User: How can an antibody grip a surface where small alanines and larger greasy side chains lie beside acidic groups that are costly to pull out of water? My target is a putative quinol monooxygenase from Alphaproteobacteria, and the binder is an antibody Fv.

Target sequence: MNANGENAGECEICLVARLVPKTGQAAALADAVLSIVDDVLQEDGCIAYIPHVAKGGTGGTGATGEVIMYEVWANQATLDAHAAGPNLGRLVIRFDELLAEPLQLEVLQRIG

Starting Fv: VH: EVQLVESGGGLVQPGGSLRLSCAASGFTYILDVMSWVRQAPGKGLEWVSLILSGGLIFYADSVKGRFIISRDNSKNTLYLQMNSLRAEDTAVYYCARSEIFKPMDVWGQGTTVTVSS VL: DIQLTQSPSFLSASVGDRVTITCRASQGVSRFLAWYQQKPGKAPKLLIYGASYLQSGVPSRFSGSGSGTEFKLTISSLQPEDFATYYCQQYILGTPWTFGQGTRLEIK

The two are predicted to dock like this:
């Protein structure tokens, strides 16, 4: 998997999604993310969907209370379906309420 | 930088077909959305269709069943097969790109489609 | 489909003026609202995304506000290069994307 937008359609996709909460919304953001995890894990092609809270200030790049999602999808078609799907949609409609900045995505290349 | 270049526009009779191409150059994101947007002479913008990098497609109602969007990610090329063309399809057709959950930040120069008898 | 209605459709203003263009959505679009500038014979240029975030390379005199169904684009001190047509657009993934009808801004 590479950052060139390679579109084999059948390659595993690894990514990190970073969600930055508005002031005072960190707990609400974490709860909102957790509320969809079990449903997302049942989606076709979802291999991993693992929420983390950034500890911040200890040499990390995230501020305290940011949610970091580690995700693995079987291929781009299943990631497309997730992106347009109802489970993530429940979270996306709350972005105005919860997020201080737009969702950040970084595609990863597995090295181990 | 990402650049988009459309081609394939021209003059065609009603009921005819035309295939538009959009070549992307420069860096693109793996999670992108490619769109066609058209603008009839003297009119506003109308979204036509989009396709996600894994092939998920949405169409405007006005073109469903007549237009077919596709992409070849190995060539960084977006296509629009336009069938059963009508006079109201006359427009400049733009290719555009967005990151997922973001609006179209890169646009081509447009290619002109004229449908007339 | 989510209809977007801009007001005014036409605006005449002088260099240095503060101008505001309003976009109303027929249904809530959260903050999935963008503003574009288009000059004759050119492709649209993205100005604002997420209702209020300034796109890279866009002058700070442009700003956006609103959420839900009511949105505004403001130019704080109009410059000669700002005379153009402006469009709002909702971009909720999974819906037919729609544009407002446009607002043509001309020099007075």
């Amino acid at each position: 998997m590479n950052a060139n937008g390679e579109n084999a359609g059948e390659c595993e996709i690894c990514l990190v999604a970073r969600l930055v909460p508005k002031t005072g919304q960190a707990a609400a953001l974490a709860d909102a993310v957790l509320s969809i995890v079990d449903d997302v894990l049942q989606e076709d092609g979802c291999i991993a969907y693992i929420p983390h809270v950034a500890k911040g200030g200890t040499g990390g790049t995230g501020a305290t209370g940011e949610v970091i999602m580690y995700e693995v999808w079987a291929n781009q078609a299943t990631l497309d379906a997730h992106a347009a799907g109802p489970n993530l949609g429940r979270l996306v409609i709350r972005f105005d309420e919860l997020l201080a900045e737009p969702l950040q995505l970084e595609v990863l290349q597995r090295i181990g | 930088e990402v650049q988009l270049v459309e081609s394939g526009g021209g003059l065609v009779q009603p009921g005819g077909s035309l295939r538009l191409s959009c070549a992307a150059s420069g860096f693109t994101y793996i999670l992108d959305v490619m769109s066609w947007v058209r603008q009839a002479p003297g009119k506003g913008l109308e979204w036509v269709s989009l396709i996600l990098s894994g092939g998920l497609i949405f169409y405007a109602d006005s073109v469903k069943g007549r237009f077919i969007i596709s992409r070849d990610n190995s060539k960084n090329t977006l296509y629009l097969q336009m069938n059963s063309l009508r006079a109201e399809d006359t427009a400049v057709y733009y290719c555009a790109r967005s990151e997922i959950f973001k609006p179209m930040d890169v646009w081509g120069q447009g290619t002109t489609v004229t449908v007339s008898s | 489909d989510i209809q977007l209605t801009q007001s005014p459709s036409f605006l005449s203003a002088s260099v240095g003026d503060r101008v505001t263009i309003t976009c109303r959505a027929s249904q809530g679009v959260s903050r999935f609202l963008a503003w574009y500038q288009q000059k004759p014979g050119k492709a649209p240029k993205l100005l604002i995304y997420g209702a209020s975030y300034l796109q890279s390379g866009v002058p700070s005199r442009f700003s956006g506000s609103g959420s839900g169904t009511e949105f505004k684009l403001t130019i704080s001190s109009l410059q000669p290069e700002d005379f153009a047509t402006y469009y709002c657009q909702q971009y909720i993934l999974g819906t037919p994307w729609t544009f407002g009808q446009g607002t043509r801004l001309e020099i007075k």

Advisor: It needs to cover the nonpolar surface while giving any buried charge a partner. All structures and outcomes here are computed, so experiments could tell a different story.

Numbering runs sequentially along each chain, with H: for the binder's heavy chain, L: for its light chain and no prefix for the target. Each trial is compared with the parent sequence, the best design up to that point.

User: What does H:L56D/H:F101Y do?

Advisor: H:Leu56, in CDR-H2, rests against Asp80 and hydrogen-bonds to it through the backbone. H:Phe101, in CDR-H3, contacts Ala83, Leu88, Val92 and Leu103. Predicted affinity falls sharply, and no reliable pose emerges. A carboxylate beside Asp80 could be repelled, and a hydroxyl could be stranded in the nonpolar patch, but their effects cannot be separated.

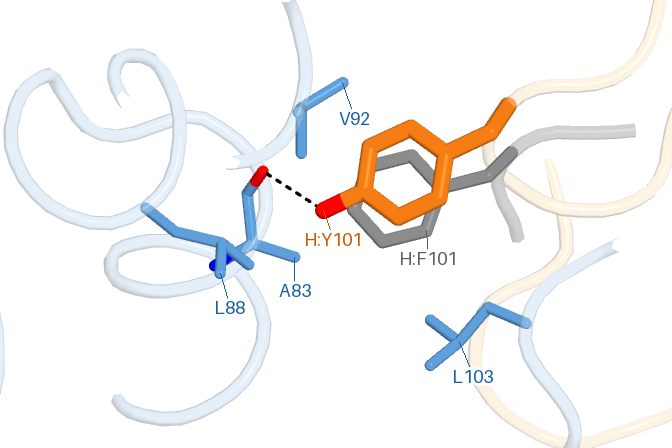
H:F101Y beside Ala83, Leu88, Val92 and Leu103, with the old side chain gray, the new one orange and target residues blue. Only one of the repeated predictions is pictured each time, with dashes for its possible hydrogen bonds; only those that persist from model to model count as bonds in the text.

User: How about H:G54W/L:F32I?

Advisor: The backbone of H:Gly54, in CDR-H2, hydrogen-bonds to Asp80, while L:Phe32, in CDR-L1, lies against Val92. The pair ranks far worse, with no dependable placement on the target. Tryptophan may crowd the helix carrying Asp80, though losing the light-chain ring could also matter.

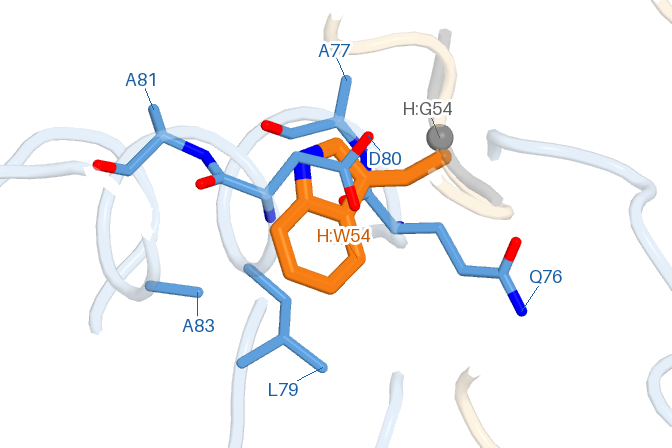
H:G54W laid onto the parent's pose near Gln76, Ala77 and Asp80.

User: What happens with H:F58Y?

Advisor: H:Phe58, in CDR-H2, only grazes Ala84. The mutation comes out ahead in the prediction and enters the parent sequence. Tyrosine makes the same faint contact, which leaves the gain unexplained, although a hydroxyl may suit a partly exposed position.

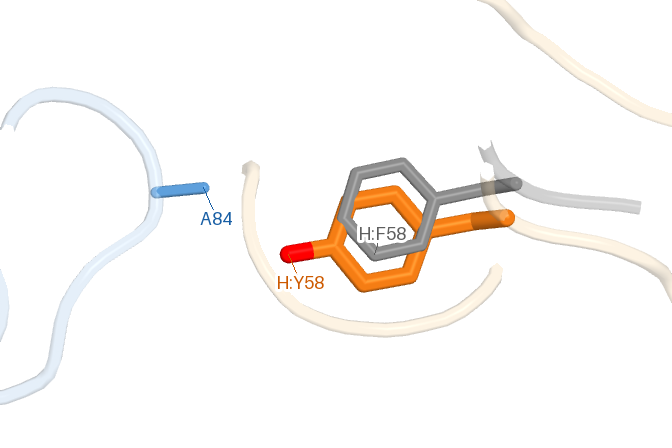
H:F58Y next to Ala84.

User: And H:G54A?

Advisor: This adds a methyl group to the glycine whose backbone binds Asp80. It underperforms badly in silico. The alanine keeps that bond and touches Gln76, Ala77 and Asp80, and H:Ser53 gains a backbone bond to Asp80. However, H:Gly55 and H:Leu56 both lose theirs. Even a methyl seems to disturb how the loop cradles the carboxylate.

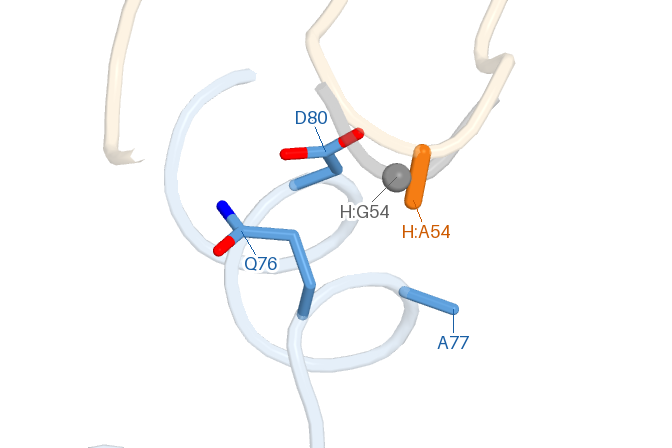
H:G54A with Gln76, Ala77 and Asp80.

User: What if it comes paired, as H:G54A/L:F32L?

Advisor: The parent's glycine bond to Asp80 and phenylalanine contact with Val92 are both in play. The variant ranks much worse and yields no trustworthy pose. Alanine alone already carries a large predicted penalty, so this says little about the leucine.

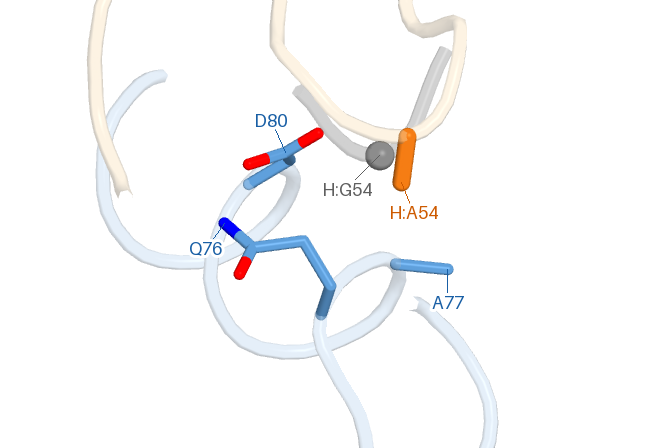
H:G54A, from the paired variant, near Gln76, Ala77 and Asp80.

User: How does H:G54R fare?

Advisor: It puts a positive charge on the residue whose backbone meets Asp80. Predicted affinity drops steeply, and the complex has no convincing arrangement. A salt bridge looks plausible on paper, but together with the alanine result, this suggests that the turn needs glycine's tiny size or backbone freedom.

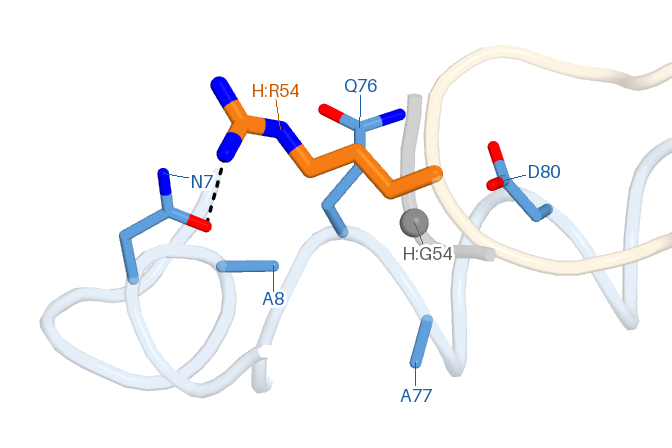
H:G54R with Gln76, Ala77, Asp80 and the target's N-terminal Asn7 and Ala8.

User: What about H:S53A?

Advisor: H:Ser53, in CDR-H2, hydrogen-bonds to Gln76 in the starting model, but in the current parent it merely brushes Gln76 and Asp80. The mutation is predicted to be helpful and is carried forward. Alanine brushes the same residues. Perhaps it removes a hydroxyl that is costly to bury without a steady partner.

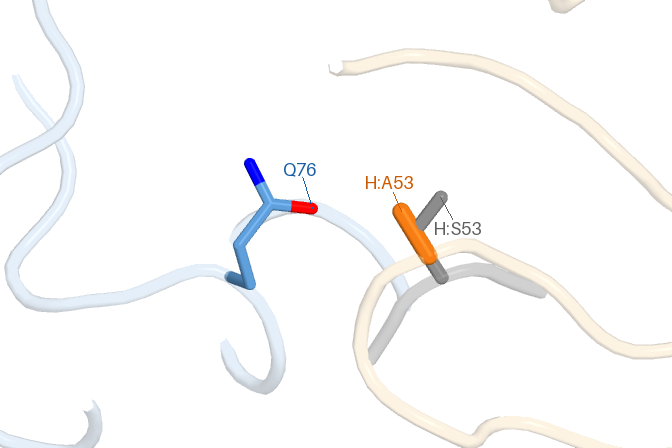
H:S53A beside Gln76.

User: What comes of H:L52F/H:A53T?

Advisor: H:Leu52, also in CDR-H2, leans on Asp80, and H:Ala53 sits lightly by Gln76 and Asp80. This pair comes out far behind in the prediction. Phenylalanine reaches Asp80 and Ala84, threonine meets Gln76, and the pose shifts. H:Phe101 gains contact with Val92 and Phe95, but H:Leu31 loses Val107, H:Tyr58 loses Ala84 and L:Ser30 loses Ile93. The added bulk probably displaces the Fv, though neither mutation can be singled out.

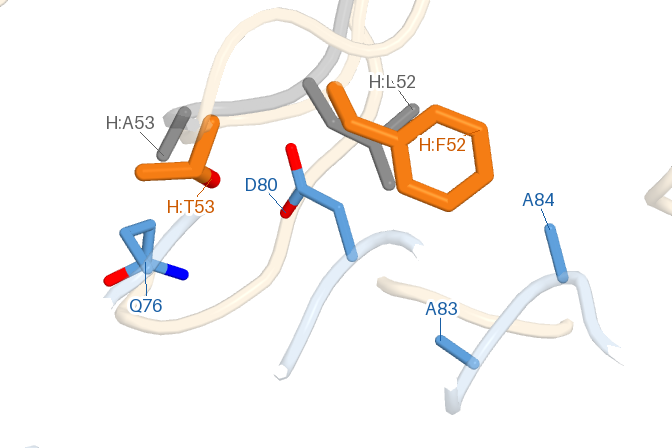
H:L52F/H:A53T among Gln76, Asp80, Ala83 and Ala84.

User: And H:G54W/L:L93I?

Advisor: Besides the glycine at Asp80, this changes L:Leu93, which covers Ala83 and Ala84 from CDR-L3. It ranks far below the parent sequence, without a credible pose. Given the other replacements of H:Gly54, tryptophan is the likelier cause, and the isoleucine's effect remains unknown.

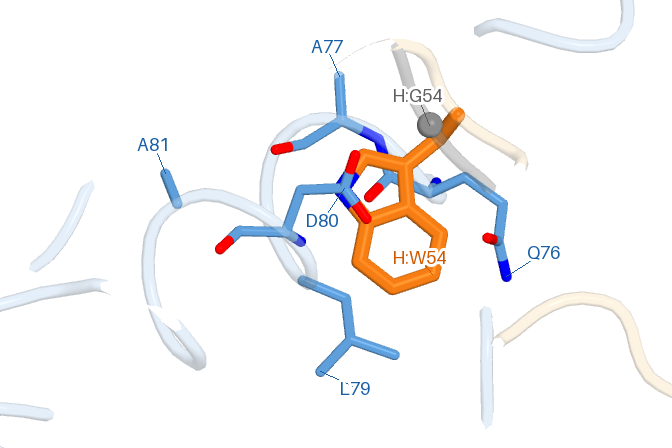
H:G54W superimposed on the parent's pose, by Gln76, Leu79 and Asp80.

User: What does L:F32Y do?

Advisor: In the current parent, L:Phe32 contacts both Val92 and Phe95. Predicted affinity falls. Tyrosine keeps Val92 but loses Phe95, possibly because the ring adjusts to keep its hydroxyl out of nonpolar surroundings.

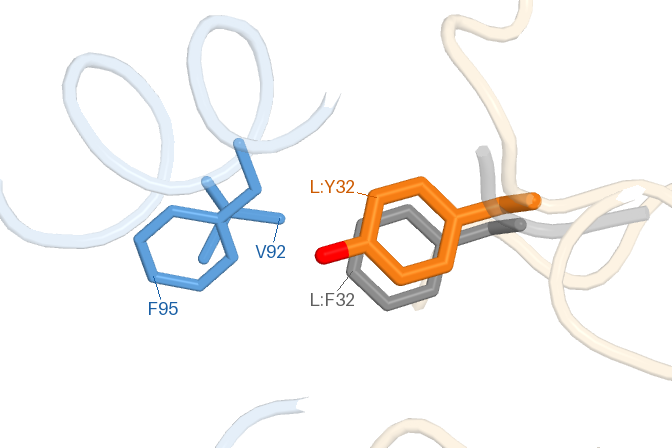
L:F32Y with Val92 and Phe95.

User: How about H:L52K/H:A53H?

Advisor: These replace the leucine resting on Asp80 and the alanine skimming Gln76 and Asp80. The combination is predicted to be very harmful, and its pose is uncertain. Lysine could in principle pair with Asp80, but two long or bulky polar groups may not fit around a carboxylate already served by the backbone.

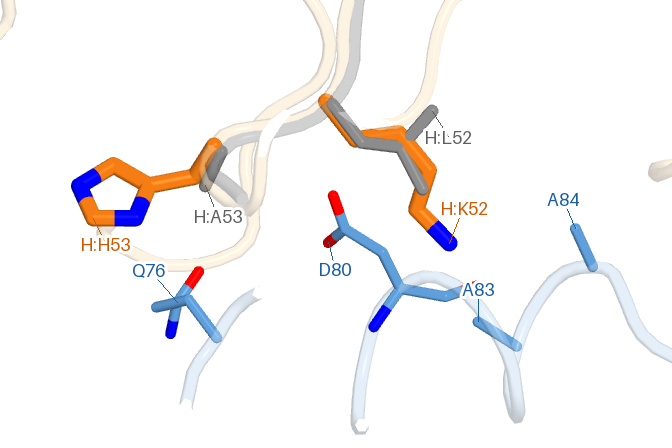
H:L52K/H:A53H laid onto the parent's pose near Gln76, Asp80, Ala83 and Ala84.

User: What happens with H:I57T/H:I100L?

Advisor: H:Ile57, in CDR-H2, has no lasting contact with the target, and H:Ile100, in CDR-H3, touches Ala83. The pair outperforms the parent sequence in silico, and both mutations are kept. Threonine likewise stays clear of the target, while leucine holds Ala83 and adds Leu105. Branching farther from the backbone may give leucine that reach, but the threonine could contribute indirectly.

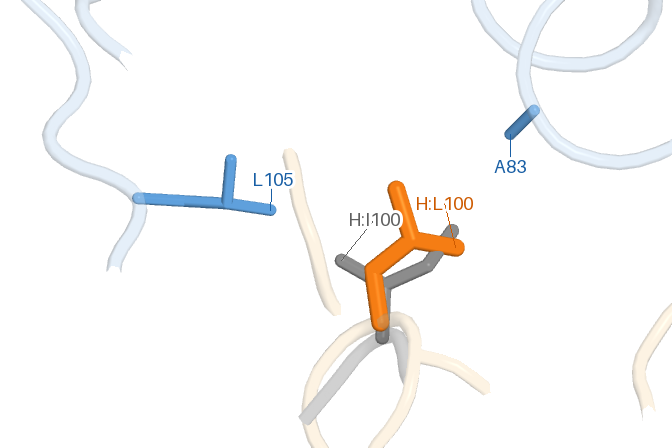
H:I100L with Ala83 and Leu105.

User: And H:K102F?

Advisor: H:Lys102, in CDR-H3, makes only glancing contact with Leu103. The mutation is predicted to be harmless, ranking about level, so the parent keeps lysine. Phenylalanine settles against Pro102, but that contact apparently offers no net advantage.

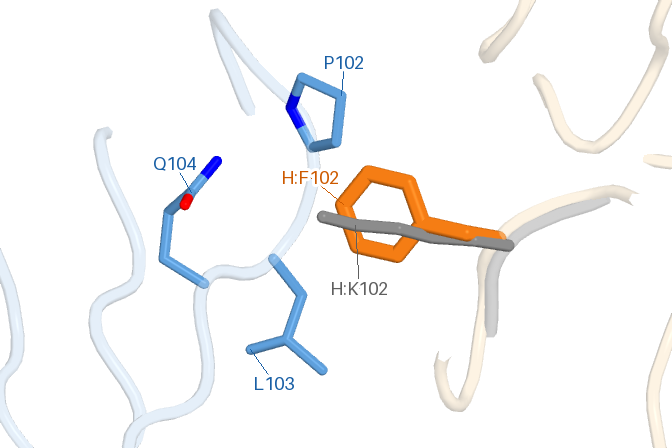
H:K102F near Pro102, Leu103 and Gln104.

User: What about H:I30Y/L:F32L?

Advisor: H:Ile30, in CDR-H1, fits against Ile13, Gln76 and Val107, and L:Phe32 against Val92 and Phe95. The variant ranks worse. Tyrosine retains Ile13 and Val107 but gives up Gln76, while leucine loses Phe95 and scarcely reaches Val92. Poorer packing at either position could account for it.

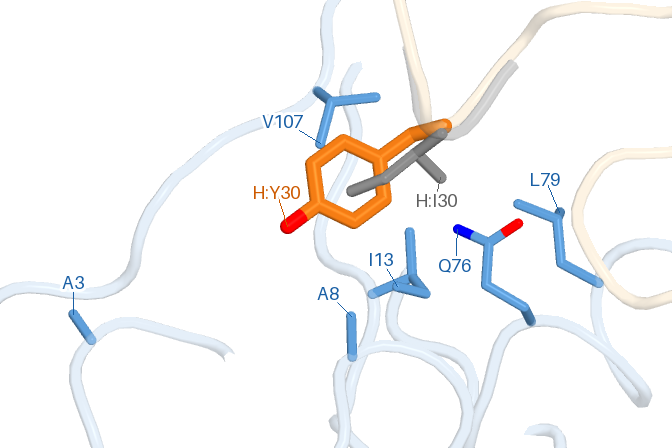
H:I30Y with Ile13, Gln76, Leu79 and Val107.

User: How does H:A53F/L:F32L fare?

Advisor: H:Ala53 just skims Gln76 and Asp80, and L:Phe32 covers Val92 and Phe95. Predicted affinity falls a long way. The new phenylalanine presses on Gln76, and leucine again keeps only a trace of contact with Val92. The drop exceeds that of H:I30Y/L:F32L, hinting that bulk at H:53 is costly, though this is not tested alone.

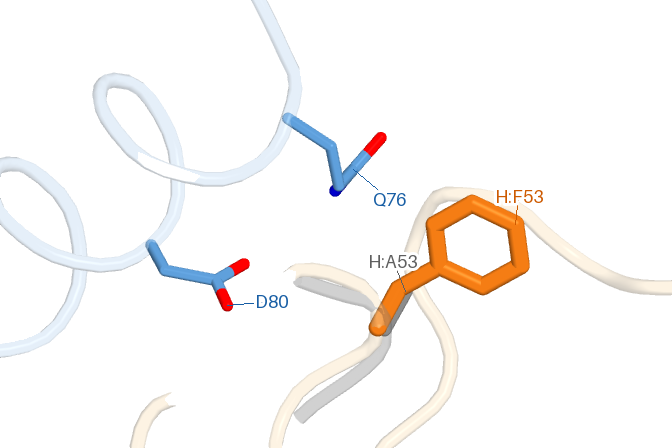
H:A53F beside Gln76 and Asp80.

User: And L:L93D?

Advisor: L:Leu93 lies over Ala83 and Ala84. The mutation underperforms by a wide margin in silico. Aspartate hardly reaches either alanine, and the contacts of H:Tyr58 with Ala84 and L:Ser30 with Ile93 disappear. A short, charged side chain likely covers these methyl groups poorly and loosens the neighboring packing.

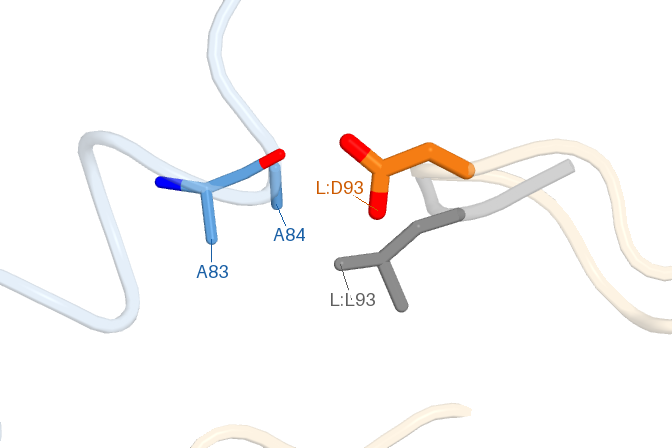
L:L93D next to Ala83 and Ala84.

User: Which design is best overall?

Advisor: The one carrying H:S53A/H:I57T/H:F58Y/H:I100L. It ranks far better than the start in the prediction, and its interface is modelled with confidence.

Final Fv: VH: EVQLVESGGGLVQPGGSLRLSCAASGFTYILDVMSWVRQAPGKGLEWVSLILAGGLTYYADSVKGRFIISRDNSKNTLYLQMNSLRAEDTAVYYCARSELFKPMDVWGQGTTVTVSS VL: DIQLTQSPSFLSASVGDRVTITCRASQGVSRFLAWYQQKPGKAPKLLIYGASYLQSGVPSRFSGSGSGTEFKLTISSLQPEDFATYYCQQYILGTPWTFGQGTRLEIK

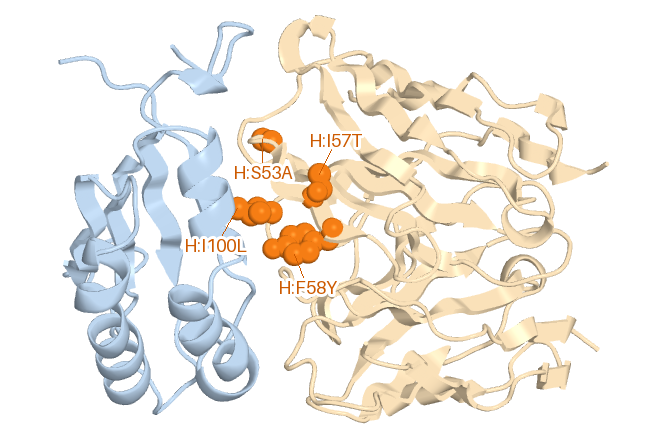
The final complex, with the target pale blue, the binder pale orange and side chains that differ from the start as orange spheres.

User: So what does this target want from a binder?

Advisor: The predictions favor a compact loop around Asp80, flanked by nonpolar packing. H:Gly54, H:Gly55 and H:Leu56 bond to that carboxylate through their backbones, with H:Leu52 alongside. Glycine is preferred at H:54, alanine at H:53 and tyrosine at H:58, by Ala84.

The nonpolar surface is covered by H:Leu100 on Ala83 and Leu105, H:Phe101 on Ala83, Leu88, Leu103 and Leu105, L:Phe32 on Val92 and Phe95, and L:Leu93 on Ala83 and Ala84. H:Ile30 and H:Leu31 extend aliphatic packing onto the strands around Val107. At the edges, L:Ser30 and L:Tyr53 hydrogen-bond to the backbones of Asp96 and Ala100, though neither is varied here.

The predictions argue against any side chain at H:54, a hydroxyl on L:Phe32 and an acid at L:93. Less certainly, since these changes come only in pairs, they discourage bulk or charge at H:52 and H:53, and added polarity at H:56 and H:101. Extra contacts seem worthwhile only when they leave the loop's hold on Asp80 and the surrounding packing intact.